The target is a bacterial transcriptional regulator of the PadR family, from Pseudomonadota, and the sequence used here may represent just one domain. The binder is a nanobody (VHH), numbered sequentially along its chain rather than by an antibody scheme.

Target sequence: MDYSVDADMSPPLIECLGGVETVGDALSLIAACGEHDTDRVLLQASALPPSFFELSTGFAGEFIQKLVNYRLRVAGVFPPDRAYPERFREYLLEARRGPQFRAFVQRPDALVWLGSV

Starting nanobody: QVQLQESGGGLVQAGGSLRLSCAASGRTFDIRRIGWFRQAPGKEREFVATVNWIFGRTVYADFVKGRFTLSRDNAKNMVYLQMNSLKPEDTAVYYCGAALSLNGRYNEENYQYWGQGTQVTVSS

This is the structural model for those sequences.
């Protein structure tokens, strides 16, 4: 698991940069949140395995559910210059309005949401 | 809608101990932090200690580290402040506060709900 901490944000930001291989790797992000007294997580699309983008595997649903069960606010950044399976693109449209997990196209917009009250 | 009720205050001699309790009720799943603050007459309310409701991480003001211990029992919606080695300067009304967000520092403005307070008086 590869993540960074931006301690200058309030609350601090945990940003997942890579090393997600299993659904259980969500526990590493949860532990980081506990360690750094935060509930704000950013997921880069490049950090997520191919199975995340194939909804039929159940990976995305289980991975995200683990994070939101700990009351985390989770942003995912999914740039438009990458091809995503059609079902995943449909999921992203719904996730753009999510209260606990929310999808963004650009990192700055995700940071605004993660830093809001 | 969170309600907080403190208990456990009283009169104690210097060097003594007290255990304060904070009972939370209402929409307690919305809580992100519970903190203890205190206010002596003529002074502003000052931060004593706080706990992250979900993960249990505690933070203490410098003046009370090593003497006070904060703990939580989420099943009972209770937070406890064990105060040891009490000094006359610890005399104050102690308030518990609840924060619904982790945003900001441990200032009183970042806690949205408060109890009525419990008096702690430490005699020399």
């Amino acid at each position: 698991m590869d993540y960074s901490v931006d301690a200058d944000m309030s609350p601090p930001l945990i940003e997942c940069l890579g090393g997600v291989e299993t659904v259980g790797d969500a526990l590493s992000l949860i532990a980081a949140c506990g360690e750094h007294d935060t509930d704000r997580v950013l997921l880069q699309a490049s950090a997520l395995p191919p199975s995340f983008f194939e909804l039929s595997t159940g990976f995305a649903g289980e991975f995200i559910q683990k994070l939101v069960n700990y009351r985390l606010r989770v942003a995912g950044v999914f740039p438009p210059d990458r091809a995503y399976p059609e079902r995943f693109r449909e999921y992203l449209l719904e996730a753009r309005r999510g209260p606990q997990f929310r999808a963004f196209v650009q990192r700055p917009d995700a940071l605004v949401w993660l830093g809001s009250v | 809608q969170v309600q907080l009720q403190e208990s456990g205050g009283g009169l104690v001699q210097a060097g003594g101990s007290l255990r304060l309790s904070c009972a939370a009720s209402g929409r307690t799943f919305d809580i992100r932090r519970i903190g203890w603050f205190r206010q002596a007459p003529g002074k502003e309310r000052e931060f004593v200690a706080t706990v992250n409701w979900i993960f249990g991480r505690t933070v203490y003001a410098d003046f009370v580290k090593g003497r006070f211990t904060l703990s939580r029992d989420n099943a009972k919606n209770m937070v406890y402040l064990q105060m040891n080695s009490l000094k006359p300067e610890d005399t104050a009304v102690y308030y518990c506060g609840a924060a619904l967000s982790l945003n900001g520092r441990y200032n009183e403005e970042n806690y949205q709900y408060w109890g009525q307070g419990t008096q702690v008086t430490v005699s020399s």

The site on the target combines helical residues (Ile30, Cys33, Gly34, Glu35 and Tyr70), the strand residue Arg40, and loops bearing Ser10, Pro11, Asp37 to Asp39, Arg71, Leu72, Ser116 and Val117. It offers both charged and nonpolar surface. All structures and effects reported here are computed, not measured. Each mutant is built on, and compared with, the best design so far, called the reference, which at first is the starting nanobody.

## Mutant 1: R32Y/R33K/N103Y

Predicted binding after R32Y/R33K/N103Y is far worse than that of the reference. In the reference's CDR1, Arg32 and Arg33 form salt bridges with target Asp39 and Asp37, respectively. In CDR3, Asn103 hydrogen-bonds to the target's Arg40 and to the backbone of Ser10 and Gly115, while resting against Pro11 and Val117. The mutant cannot be placed reliably on the target. It loses a positive charge, shortens another charged side chain and adds bulk at 103, but these effects cannot be separated here. The swaps are dropped.

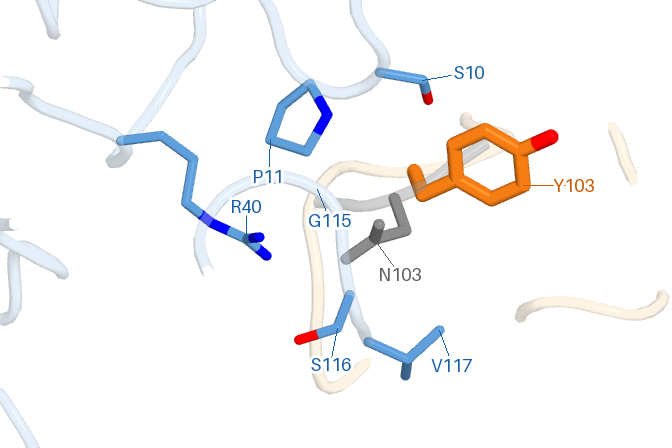
N103Y laid onto the earlier design's pose near target Ser10, Pro11, Arg40 and Val117, with the old side chain gray, the new one orange and the target's residues blue. The close-ups each come from a single predicted structure, whose polar contacts are dashed; the description keeps to bonds found in a majority of the models.

## Mutant 2: L102Y

The modelled effect of L102Y on binding is a reduction. Leu102, in CDR3, lies against target Pro11, Thr38 and Asp39, whereas tyrosine leaves Pro11 and touches Asp37 instead. Elsewhere, binder Phe55 loses contact with target Leu72, Arg57 no longer rests on target Asp37, and Asn103 loses its hydrogen bond to target Ser10. The larger ring seems to fit poorly enough to disturb both CDR2 and CDR3, and leucine stays.

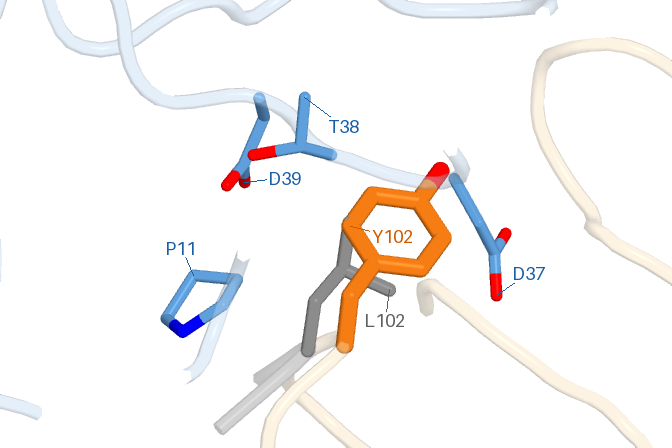
L102Y beside target Pro11, Asp37, Thr38 and Asp39.

## Mutant 3: N52S/L102F/N103Y

Introduced into the reference, N52S/L102F/N103Y is predicted to impair binding severely. Asn52, in CDR2, hydrogen-bonds to target Asp37, which a shorter serine might not reach. The other swaps put adjacent aromatic rings where Leu102 and Asn103 flank target Pro11. Crowding is plausible, but no dependable binding mode emerges and no single swap can be blamed. None is kept.

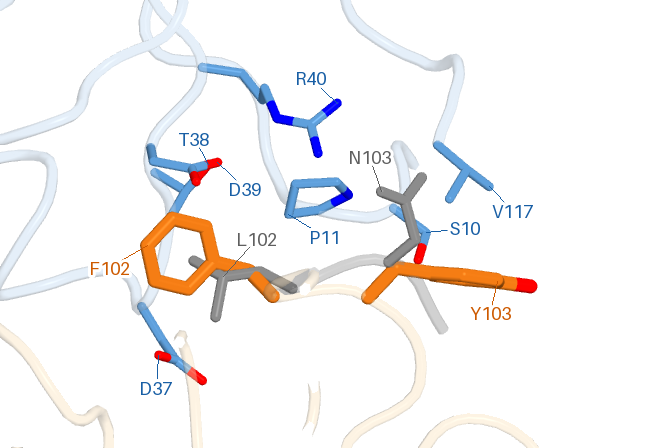
N103Y and L102F laid onto the earlier design's pose near target Ser10, Pro11, Asp39 and Arg40.

## Mutant 4: I54F

With I54F, expected binding falls far below that of the reference. Ile54, in CDR2, leans against target Arg71. Aromatic rings often stack well on arginine, yet this mutant's placement is too uncertain to yield new contacts. Binder Phe29 and Arg32 also surround Arg71, so there may be room only for a more compact side chain. Isoleucine is retained.

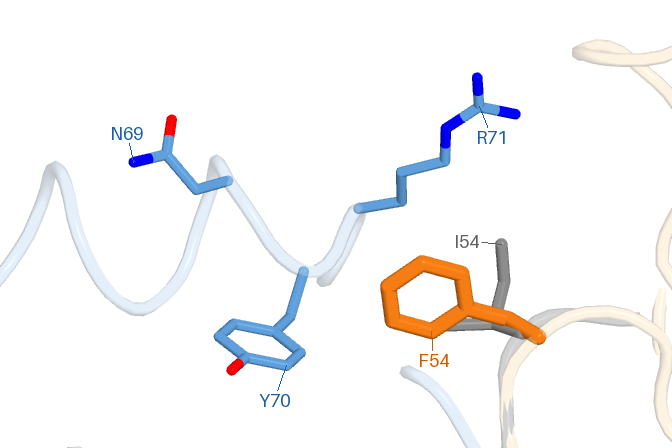
I54F next to target Asn69, Tyr70 and Arg71.

## Mutant 5: L102R

The computed effect of L102R is a large loss of binding. Although target Asp37 and Asp39 are near enough to make a positive charge look attractive, no convincing complex is obtained. Taken with the tyrosine result, this suggests that the space beside target Pro11 and Thr38 suits a medium-sized nonpolar side chain better than a larger, more polar one. Leu102 remains.

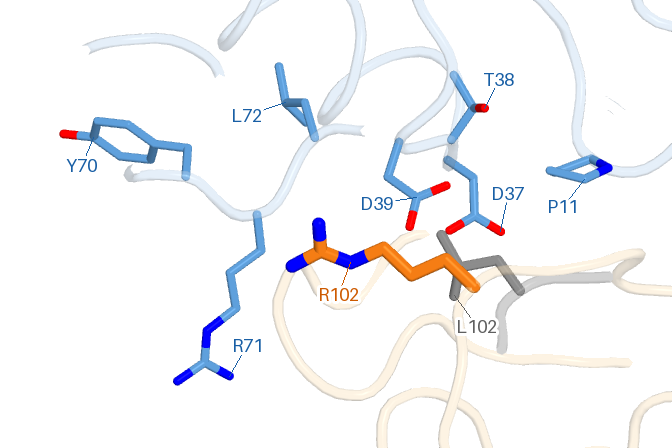
L102R among target Pro11, Asp37, Thr38, Asp39 and Arg71.

## Mutant 6: R57Y/L102F/N103F

In the model, R57Y/L102F/N103F sharply weakens binding to the target. Arg57, in CDR2, hydrogen-bonds to the backbone of target Glu35 and lies against Asp37, so tyrosine removes a positive charge beside acidic residues. The phenylalanines enlarge Leu102 and eliminate the hydrogen-bonding side chain of Asn103. The mutant's position on the target is unresolved, as is each swap's share of the loss, and all are discarded.

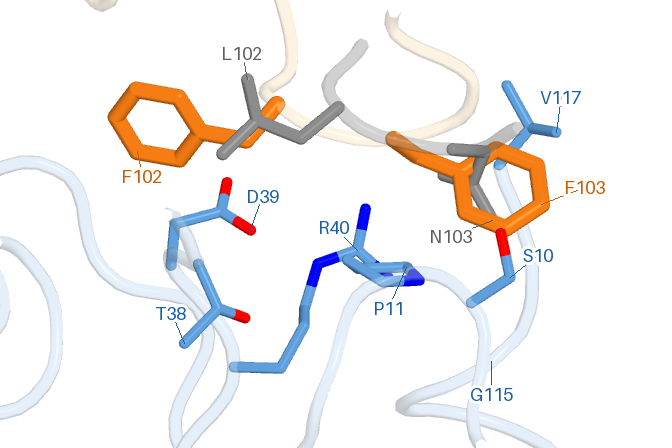
N103F and L102F near target Ser10, Pro11, Thr38, Asp39 and Val117.

## Mutant 7: F29V/F55P/N103R

Binding after F29V/F55P/N103R is predicted to be much poorer than that of the reference. Phe29, in CDR1, meets target Arg71 through packing and a backbone hydrogen bond, while Phe55, in CDR2, covers target Ile30, Cys33, Gly34, Tyr70 and Leu72. Valine and proline offer less surface, proline constrains the loop, and arginine at 103 would bring a like charge toward target Arg40. Any of these could contribute, and there is no trustworthy structure to inspect. The reference is unchanged.

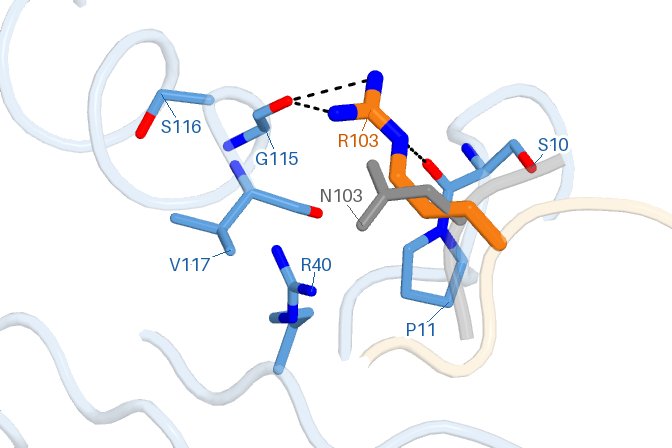
N103R near target Ser10, Pro11, Arg40 and Val117.

## Mutant 8: F55Q

Judged against the reference, the predicted effect of F55Q is a steep reduction in binding. This swap isolates the ring that sits on the largely nonpolar patch around target Ile30, Tyr70 and Leu72. With glutamine there, the nanobody finds no well-defined position. A flexible amide probably cannot replace a broad hydrophobic face, and the same loss of surface would apply to the earlier proline. Phe55 is kept.

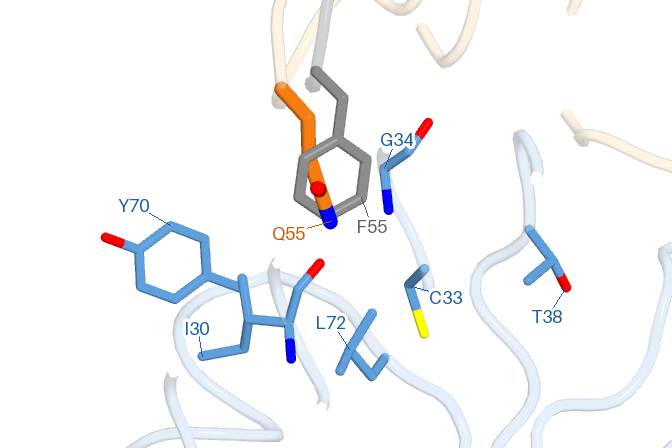
F55Q facing target Ile30, Cys33, Gly34, Tyr70 and Leu72.

## Mutant 9: R33K

On its own, R33K is expected to impair binding greatly. Lysine preserves the charge with which Arg33 pairs with target Asp37, yet the complex can no longer be modelled with confidence. Arginine's longer reach and its ability to donate hydrogen bonds to both carboxylate oxygens may be what this position needs. This swap could by itself account for the result of mutant 1. Arginine stays.

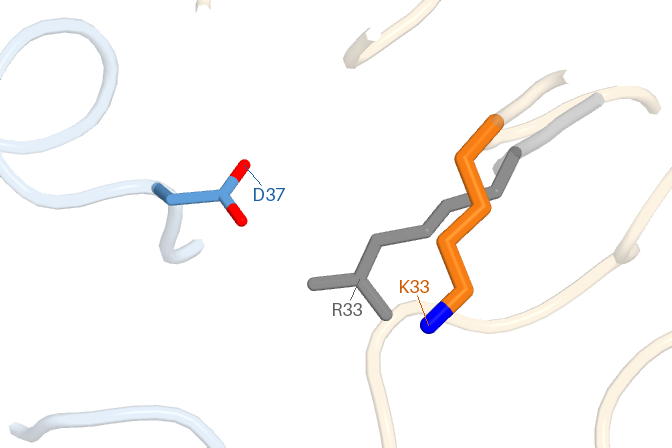
R33K beside target Asp37.

## Mutant 10: S101P/L102N/Y106R

Modelled binding after S101P/L102N/Y106R is far worse than that of the reference. All lie in CDR3, where Ser101 only grazes target Arg40 and Val117, Leu102 provides nonpolar packing, and Tyr106 hydrogen-bonds to target Asp37. Proline may distort the loop and asparagine makes 102 polar, while arginine at 106 could in principle pair with the aspartate. No reliable arrangement emerges, the individual effects remain unknown, and the swaps are set aside.

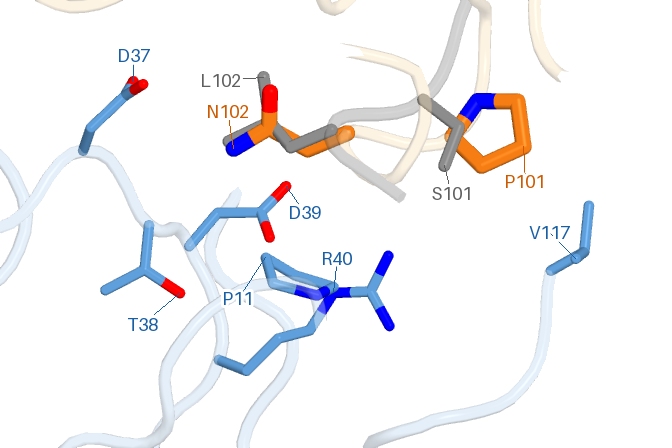
L102N and S101P near target Pro11, Thr38, Asp39, Arg40 and Val117.

## Mutant 11: F29D

The computed effect of F29D on binding is roughly neutral. Aspartate keeps the packing and backbone hydrogen bond that Phe29 makes with target Arg71, and adds a salt bridge to it. Meanwhile, binder Tyr106 loses its hydrogen bond to target Asp37. Gain and loss may cancel, or the backbone bond may matter more here than the side chain. The swap is not adopted.

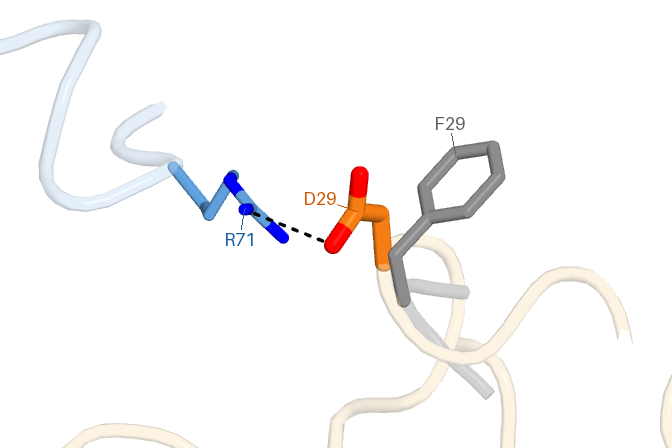
F29D next to target Arg71.

## Mutant 12: R32K

Placed in the reference, R32K leaves predicted binding essentially unaltered. Like Arg32, lysine forms a salt bridge with target Asp39 and lies against Arg71 despite their like charges. It also gains a hydrogen bond to the Arg71 backbone, without evident benefit. Unlike its neighbor at 33, this position appears to accept either basic residue. The reference keeps arginine.

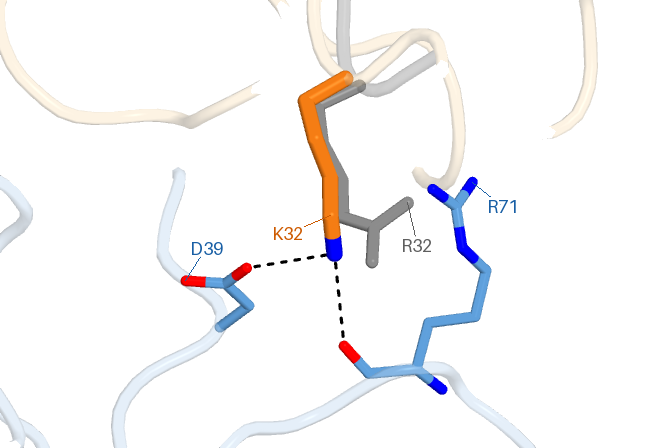
R32K with target Asp39 and Arg71.

## Mutant 13: R57K

Predicted binding after R57K is better than that of the reference. Lysine makes the same contacts as arginine, hydrogen-bonding to the backbone of target Glu35 and resting on Asp37, so the contacts do not explain the gain. A slimmer side chain may simply fit this spot more easily. The mutant becomes the reference.

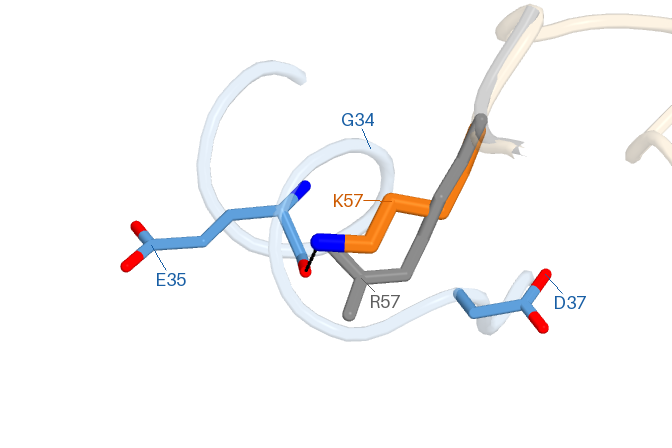
R57K near target Gly34, Glu35 and Asp37.

## Mutant 14: G104Y

The modelled effect of G104Y, judged against the Lys57 reference, is an improvement. Gly104, in CDR3, offers only a backbone hydrogen bond to target Ser10, which tyrosine preserves while adding packing against the same residue. Binder Arg105 also gains a salt bridge with target Asp37, although Lys57 and Tyr106 lose their hydrogen bonds to target Glu35 and Asp37, respectively. The added surface and new charge pair seem to outweigh those losses. Tyr104 is carried forward with Lys57.

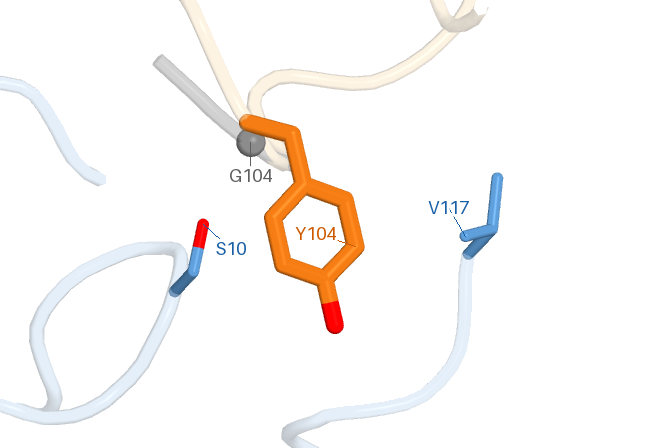
G104Y beside target Ser10 and Val117.

## Mutant 15: R32K/K57H/N103S

Added to the reference, R32K/K57H/N103S is predicted to boost binding. Lys32 again keeps the salt bridge to target Asp39 and adds a hydrogen bond to the Arg71 backbone. His57 rests on target Asp37, as lysine did. Ser103 gives up the asparagine's hydrogen bonds and its contact with target Pro11, touching only Val117.

Elsewhere, the backbones of binder Asp30 and Ile31 now hydrogen-bond to target Arg71, and binder Ser101 bonds to target Arg40. A smaller residue at 103 may let the loops settle differently, but the gain belongs to the combination, since R32K was neutral in an earlier background and the others are untested alone. All three swaps are kept.

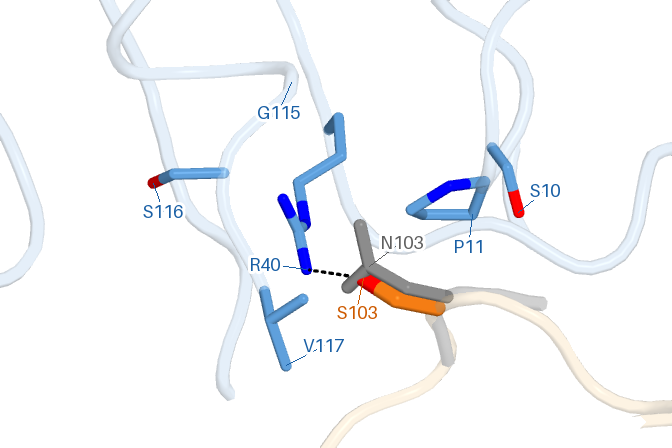
N103S near target Ser10, Pro11, Arg40 and Val117.

## The final design and what the target favors

The best design overall is mutant 15, which carries R32K/R57H/N103S/G104Y relative to the start. Its interface is modelled with confidence, and its predicted binding is far better than that of the starting nanobody.

Final nanobody: QVQLQESGGGLVQAGGSLRLSCAASGRTFDIKRIGWFRQAPGKEREFVATVNWIFGHTVYADFVKGRFTLSRDNAKNMVYLQMNSLKPEDTAVYYCGAALSLSYRYNEENYQYWGQGTQVTVSS

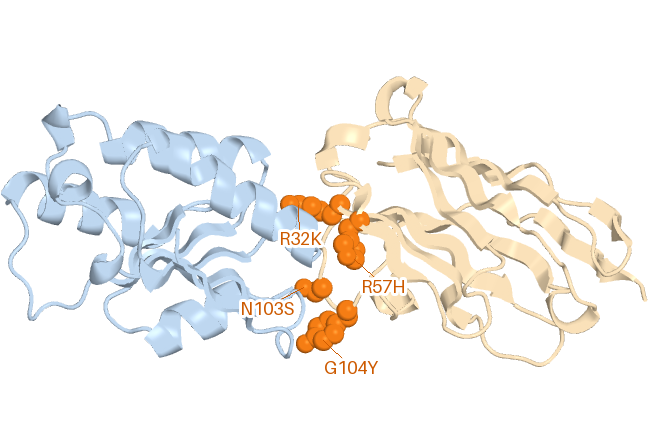
The whole final complex, with the target pale blue, the binder pale orange and the side chains that differ from the start shown as orange spheres.

The predictions favor a core of closely fitted binder side chains: a hydrophobic ring at 55 on the target patch around Ile30, Tyr70 and Leu72, a compact isoleucine at 54 against target Arg71, and leucine at 102 against target Pro11, Thr38 and Asp39. Target Asp37 is best met by arginine at 33, accompanied in the final model by Asn52, His57 and Arg105. Target Asp39 accepts either lysine or arginine at 32, and target Arg71 is held by the CDR1 backbone from 29 to 31, with either phenylalanine or aspartate tolerated at 29.

Around this core, the models favor lysine over arginine at 57 and tyrosine over glycine at 104, beside target Ser10. Histidine at 57 and a small serine at 103 are supported as part of the final combination. The swaps to avoid, according to the predictions, are lysine at 33, phenylalanine at 54, glutamine at 55, and tyrosine or arginine at 102. Large residues at 103 also warrant caution, although they appear only alongside other swaps.